Engineer: What surface does this antibody Fv cover on its target, a BLUF domain-containing protein from Alphaproteobacteria?

Target: MMLTQLIYTSYPAFPVRAGWLTGPLGEIVRAGRDHNARHQISGILGVEVNRFFQIIEGPHESVHETFERIRQDKRHFDVRLRHSCRIAVRTFQDWSVGFAARAFLPPSEPLQMDFETATVEHIIHRGQVLRRYGVIAEAGLDTPNA

Starting design: VH: EVQLQQSGPELVKPGASVKMSCKASGYTFTDYDLHWVKQKPGQGLEWIGYIHPDVGYTKYNEKFKGKATLTSDKSSSTAYMELSSLTSEDSAVYYCARFLGGNYWGQGTLVTVSA VL: DIVMTQSPATLSVTPGDRVSLSCRASQSIVFGLHWYRQKSHESPRLLIKYGFVLDSGIPSRFSGSGSGSDFTLSINSVEPEDVGVYYCQNTATDPRTFGSGTKLEIK

Computed backbone of the complex, before any changes:
Amino acid sequence: MMLTQLIYTSYPAFPVRAGWLTGPLGEIVRAGRDHNARHQISGILGVEVNRFFQIIEGPHESVHETFERIRQDKRHFDVRLRHSCRIAVRTFQDWSVGFAARAFLPPSEPLQMDFETATVEHIIHRGQVLRRYGVIAEAGLDTPNA
Amino acid sequence: EVQLQQSGPELVKPGASVKMSCKASGYTFTDYDLHWVKQKPGQGLEWIGYIHPDVGYTKYNEKFKGKATLTSDKSSSTAYMELSSLTSEDSAVYYCARFLGGNYWGQGTLVTVSA
Amino acid sequence: DIVMTQSPATLSVTPGDRVSLSCRASQSIVFGLHWYRQKSHESPRLLIKYGFVLDSGIPSRFSGSGSGSDFTLSINSVEPEDVGVYYCQNTATDPRTFGSGTKLEIK
């Protein structure tokens, strides 16, 4: 089974606030968690103030079918494929959502990455940073704050 | 089974407009973009654009902006394409197609523009 | 817009031959390429998706290879039913441009 790692960037079509899961972002996260678990997709959705990026990993067909589904989702726009390659070992063991917020990140980490000049290695590192510092509790995802 | 059933052939005069349909069945119409493709007789395939039926979002190949207009009707699971200001260059077979979760094509609608 | 260049324009072969059809993208589309066959008076039929994945029901004599900007469709033993025009399609970006096609004929 060939594993593929894919990276894309996009812009949210709605206002985004870290930790606010009662609107479109919460719907995206819950649907993504369910879909990705069923299709052996691991990785991270990185959420910045006014930007999405995502790293997804899994079987080649699953990753590309998932990306095509993501491209037709109209809750974001200007979806750009940044990278896709074969990998021998997963970088991410599960799929998670990480937020770029000052309260969570080390002082040296910016709140917004320049994806137009970033290398693929830098984007992957950014994903690992957000996975380590910016992940919200999964319990909050299953129990919407009324 | 997924099916895309297109409307029948059209014989039209230059300068007129024509509107063709693509009726989807066997899947949830609003879950998938529906694409349109042009093929002139004996020639290759040209991508026209798509419509996202859930919200009506459209995207067009720049070549077809102003020529083609894509719409849909959720209640009848039907997508439409209207071609305006017809010329002989618009004589072609026009396909609708779904490219996600499988690959499905309608049977094509022949448009013939004749004085 | 990504230009998809196919070669050769026409390929005349004998049943049993191994053939290769070329498709080049004007810039990298990574694995975002599909291959279709269109028989006379029919809609296109998907053969290969995402560079090398066979679509359901496609015979194993068909295979796809390549990535980035250079792609190949191979048929390891051509059969008479393989006659038709073969198109590649960019699926990585919009517009989802097609190549000009390669016509496969039996001698």

Analyst: It covers a helix rich in charged and polar side chains, plus a neighboring strand. Every structure and binding effect discussed here is computed, not measured. Binder residues carry HC or LC, for heavy or light chain, and the rest are the target's. Numbering is sequential along each chain.

Engineer: What is the expected effect of mutating HC tyrosine 32 to tryptophan?

Analyst: The tyrosine only grazes Arg69 and Gln72. The mutation is expected to diminish binding. The variant has no reliable pose, so contacts cannot explain why.

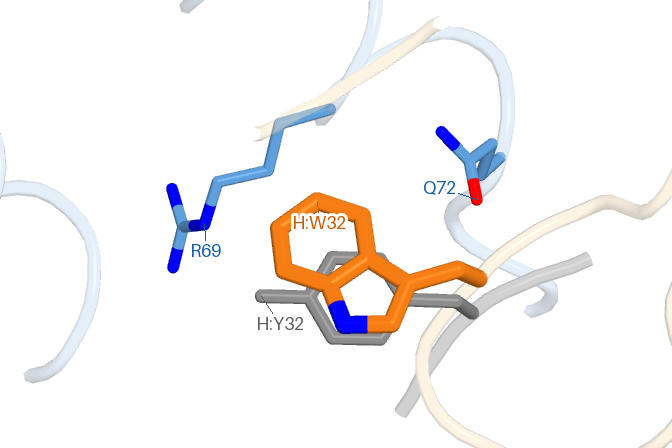
HC tyrosine 32 to tryptophan near Arg69 and Gln72, with the old side chain gray, the new one orange and target residues blue. Dashes in these pictures mark polar contacts in a single prediction; a bond that most other predictions lack is treated as absent in the text.

Engineer: Does LC aspartate 94 to tyrosine leave binding better or worse?

Analyst: The aspartate forms a salt bridge with Arg71. Predicted binding is worse. Lost charge or added bulk could be responsible, but the variant's pose is uncertain.

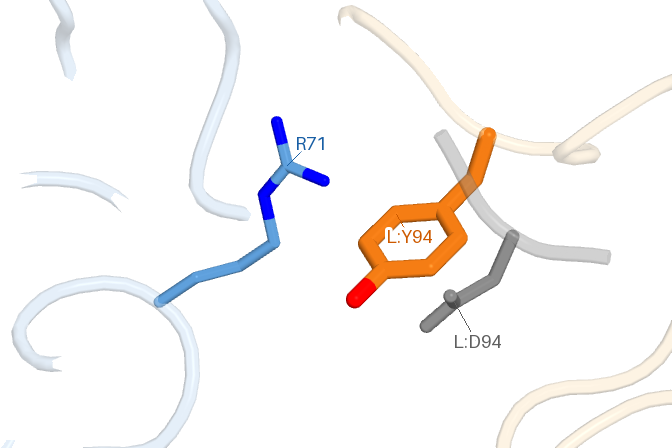
LC aspartate 94 to tyrosine, beside Arg71.

Engineer: Does HC aspartate 31 to glycine make the association less stable?

Analyst: The aspartate has a backbone hydrogen bond with Gln72. The association is predicted to become more stable, so this variant becomes the working design, the basis for further comparison. Glycine keeps that bond, and HC Gly101 gains a backbone hydrogen bond with Glu65. Added flexibility may let the loops settle closer.

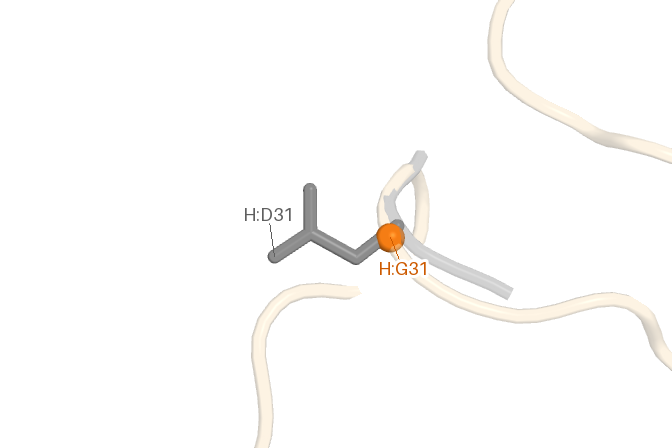
HC aspartate 31 to glycine, with no target residue near enough to show.

Engineer: What should I expect from LC glycine 32 to methionine?

Analyst: The glycine makes no lasting contact. The mutation is expected to enhance binding greatly, and it joins the working design. Methionine lies against His64, Phe67, Glu68 and Leu81, and its neighbors LC Val30 and LC Phe31 gain contacts. Its flexible, nonpolar side chain probably fills space between helix and strand. The salt bridge from LC Asp94 to Arg71 disappears, so that pairing seems dispensable here.

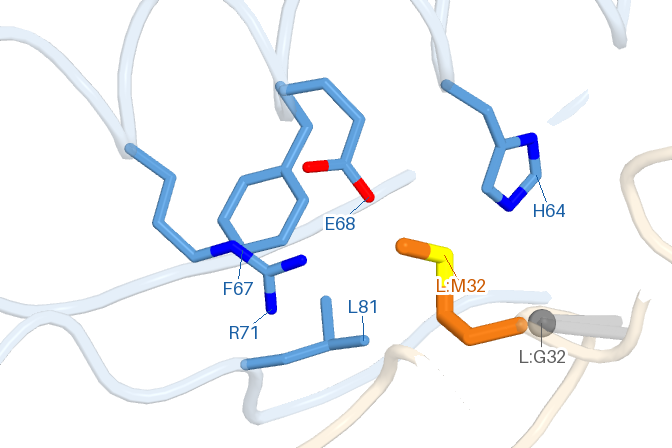
LC glycine 32 to methionine, among His64, Phe67, Glu68, Arg71 and Leu81.

Engineer: Is LC tyrosine 50 to alanine better or worse than the working design?

Analyst: The tyrosine rests on His64, Glu65 and Glu68, with a hydrogen bond to Glu65 and a backbone one with His60. Predicted binding is far worse. Alanine retains only the His60 bond and His64 contact, and LC Met32 loses Glu68 and Leu81. The ring likely both covers the helix and supports the methionine.

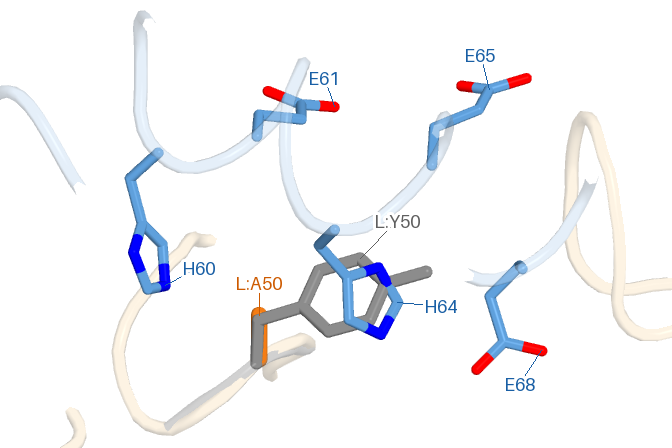
LC tyrosine 50 to alanine, with His60, Glu61, His64, Glu65 and Glu68.

Engineer: Does HC leucine 100 to phenylalanine destabilize the complex?

Analyst: The leucine sits against Glu68, Arg69 and Gln72. Computed stability is about the same, so leucine stays. Phenylalanine keeps those contacts and reaches Glu65, which also pairs with LC Lys49, while LC Met32 loses Glu68. The gains and loss may cancel.

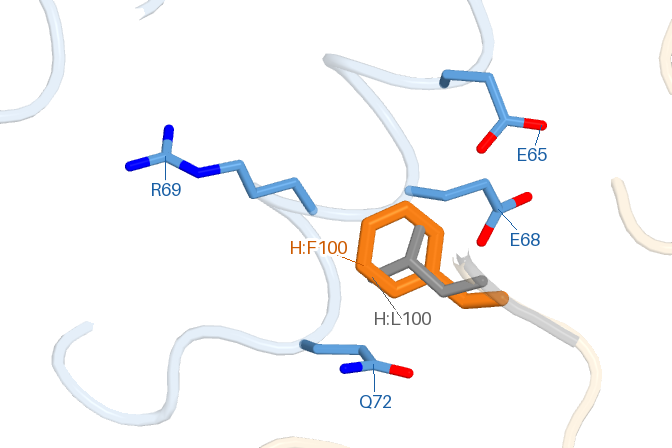
HC leucine 100 to phenylalanine, with Glu65, Glu68, Arg69 and Gln72.

Engineer: And the expected effect of HC leucine 100 to glutamine?

Analyst: This replaces the same packing against Glu68, Arg69 and Gln72, and is expected to diminish binding. Glutamine misses Arg69, and LC Met32 loses Glu68 and Leu81. Even charged side chains have nonpolar stems, which probably suit leucine or phenylalanine better than an amide.

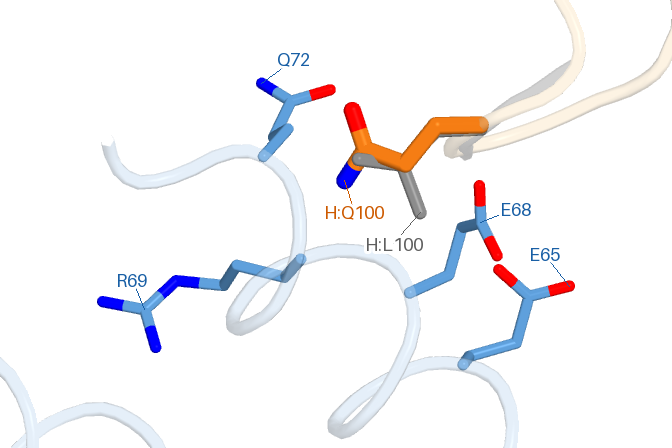
HC leucine 100 to glutamine, with Glu65, Glu68, Arg69 and Gln72.

Engineer: Tell me whether LC tyrosine 50 to aspartate binds better or worse.

Analyst: The tyrosine spans the helix from His60 to Glu68. Predicted binding is far worse, and no dependable pose emerges. Plausibly, the ring's packing is lost while Glu65 and Glu68 repel the new negative charge.

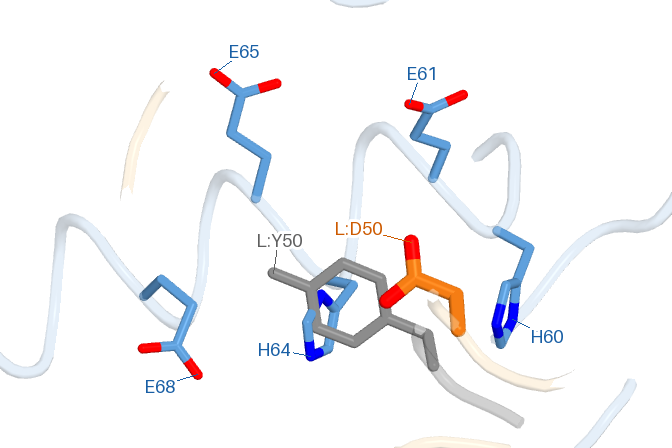
LC tyrosine 50 to aspartate, with His60, Glu61, His64, Glu65 and Glu68.

Engineer: Does LC valine 53 to arginine make the association less stable?

Analyst: The valine touches Glu61. The association is predicted to become much less stable. Arginine beside a glutamate looks attractive, but the variant cannot be placed with confidence. It may simply be too long for this spot.

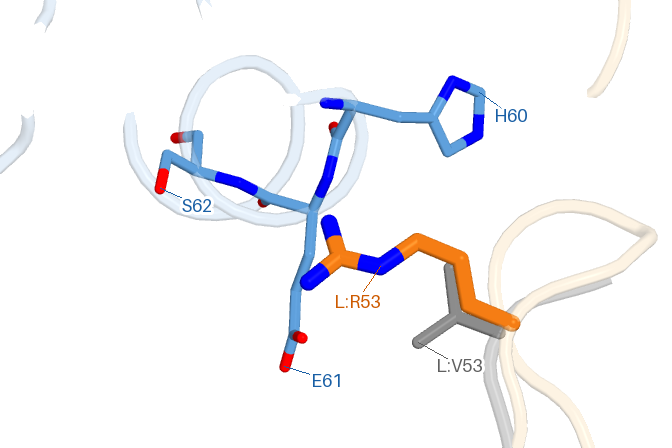
LC valine 53 to arginine, overlaid on the earlier design's pose near His60, Glu61 and Ser62.

Engineer: What effect is expected from LC phenylalanine 31 to valine?

Analyst: The ring contacts His60 and His64 on the helix and Ser84 on the strand. Binding is expected to diminish sharply. Valine keeps the histidines but misses Ser84. LC Met32 loses Leu81, and LC Tyr50 its hydrogen bond to Glu65, suggesting that the ring helps seat its neighbors.

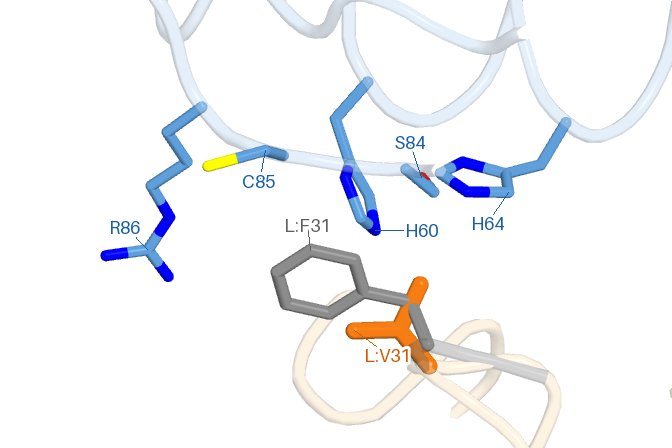
LC phenylalanine 31 to valine, with His60, His64, Ser84, Cys85 and Arg86.

Engineer: Is binding better or worse with LC arginine 96 to tyrosine?

Analyst: The arginine forms a salt bridge with Glu68 but lies near the similarly charged Arg71. Predicted binding is about equal, so arginine stays. Tyrosine just brushes Arg71, and LC Lys49 gains a salt bridge with Glu65. Removing an attraction and a repulsion together may balance out.

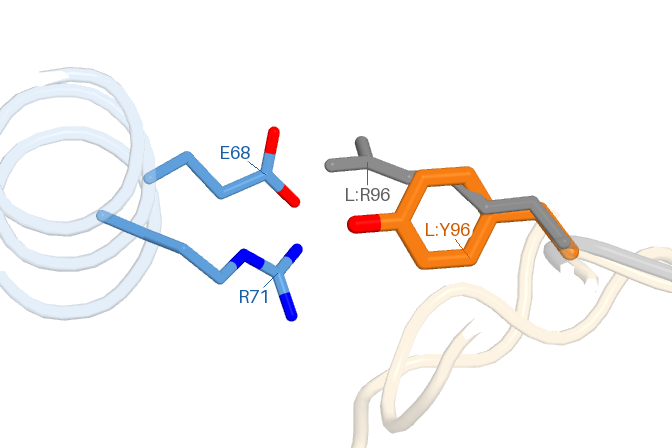
LC arginine 96 to tyrosine, near Glu68 and Arg71.

Engineer: Is the complex less stable with LC tyrosine 50 to lysine?

Analyst: The tyrosine lies along the helix, hydrogen bonded to Glu65. Predicted stability falls steeply, and the pose is unresolved. Since alanine and both charges fare badly, this acidic patch seems to need tyrosine's shape and hydroxyl more than an opposite charge.

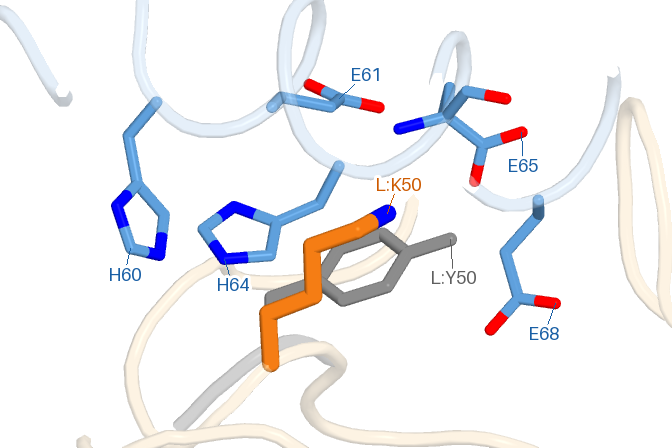
LC tyrosine 50 to lysine, overlaid on the earlier design's pose with His60, Glu61, His64, Glu65 and Glu68.

Engineer: What is HC aspartate 33 to glycine expected to do?

Analyst: The aspartate presses against Gln72 and shares a backbone hydrogen bond with it. The mutation is expected to diminish binding. Glycine hardly reaches Gln72, HC Gly31 loses its bond there, and HC Tyr50 and HC His52 let go of Lys74. The aspartate probably organizes this end of the interface.

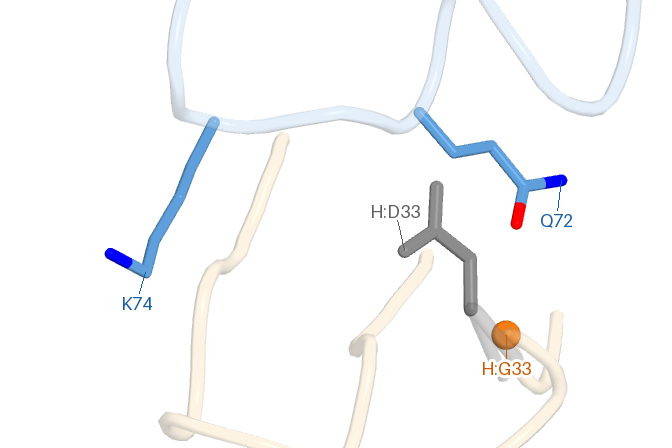
HC aspartate 33 to glycine, near Gln72 and Lys74.

Engineer: Does LC phenylalanine 31 to serine come out better or worse?

Analyst: The phenylalanine links His60 and His64 to Ser84. Predicted binding is worse. Serine only skims the histidines, and LC Val30 and LC Met32 both lose Leu81. Lost packing is the likely cause, though the contacts don't explain why serine costs less than valine.

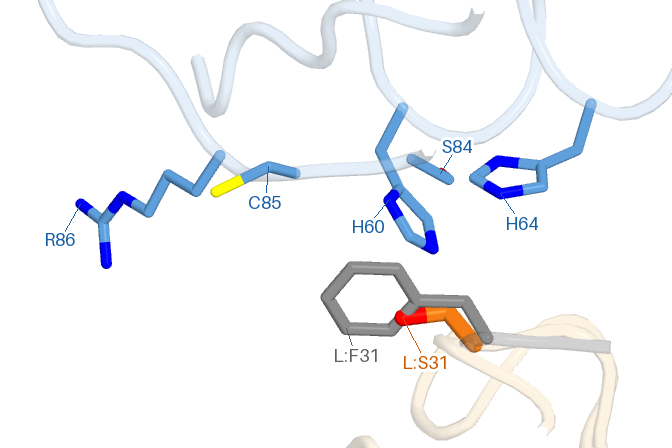
LC phenylalanine 31 to serine, with His60, His64, Ser84, Cys85 and Arg86.

Engineer: Does LC phenylalanine 31 to histidine weaken the association?

Analyst: The original contacts are again His60, His64 and Ser84. The association is predicted to be far less stable. Histidine keeps the helix contacts but misses Ser84, and LC Met32 again loses Leu81. A smaller, more polar ring apparently cannot stand in for phenylalanine.

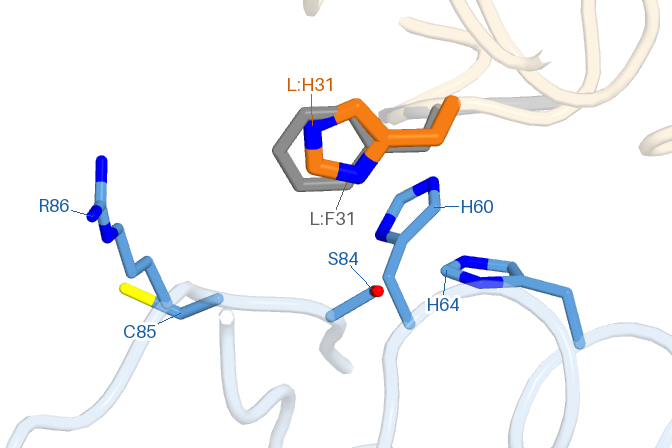
LC phenylalanine 31 to histidine, with His60, His64, Ser84, Cys85 and Arg86.

Engineer: What is the expected effect of LC valine 30 to phenylalanine?

Analyst: The valine meets Leu81 and Ser84. The mutation is expected to enhance binding, and it enters the working design. Phenylalanine keeps those contacts and adds Arg82 and His83. Wider coverage of the strand probably outweighs the loss of the salt bridge from LC Arg96 to Glu68.

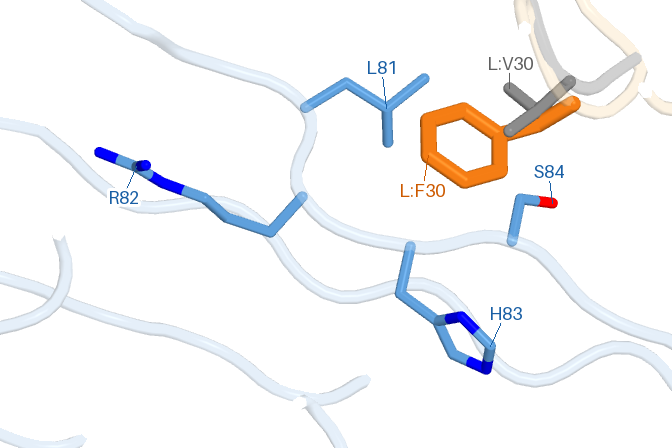
LC valine 30 to phenylalanine, along Leu81, Arg82, His83 and Ser84.

Engineer: Which design is best overall?

Analyst: The one combining HC aspartate 31 to glycine, LC glycine 32 to methionine and LC valine 30 to phenylalanine. It is predicted to bind far better than the start, with a confidently modelled interface.

Final design: VH: EVQLQQSGPELVKPGASVKMSCKASGYTFTGYDLHWVKQKPGQGLEWIGYIHPDVGYTKYNEKFKGKATLTSDKSSSTAYMELSSLTSEDSAVYYCARFLGGNYWGQGTLVTVSA VL: DIVMTQSPATLSVTPGDRVSLSCRASQSIFFMLHWYRQKSHESPRLLIKYGFVLDSGIPSRFSGSGSGSDFTLSINSVEPEDVGVYYCQNTATDPRTFGSGTKLEIK

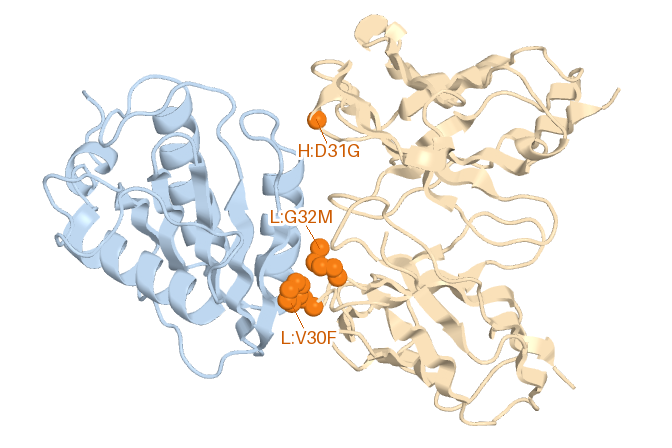
The whole final complex, with the target pale blue, the binder pale orange and side chains that differ from the start as orange spheres.

Engineer: So what does this target want from a binder?

Analyst: The predictions favor large nonpolar side chains where helix meets strand: LC Phe30 along Leu81 to Ser84, LC Phe31 reaching from His60 and His64 to Ser84 and Cys85, and LC Met32 against His64, Phe67 and Leu81. Along the helix, they favor LC Tyr50 bonded to Glu65, leucine or phenylalanine at HC position 100, and HC Asp33 and HC Gly31 at Gln72.

They disfavor smaller or more polar replacements for LC Phe31 and HC Leu100, stripping the side chain from LC Tyr50 or HC Asp33, and bulkier residues in place of HC Tyr32 or LC Asp94. They also disfavor either charge at LC position 50 and arginine at LC position 53, despite the nearby glutamates. On this charged surface, predicted binding seems to depend more on close packing than on individual salt bridges.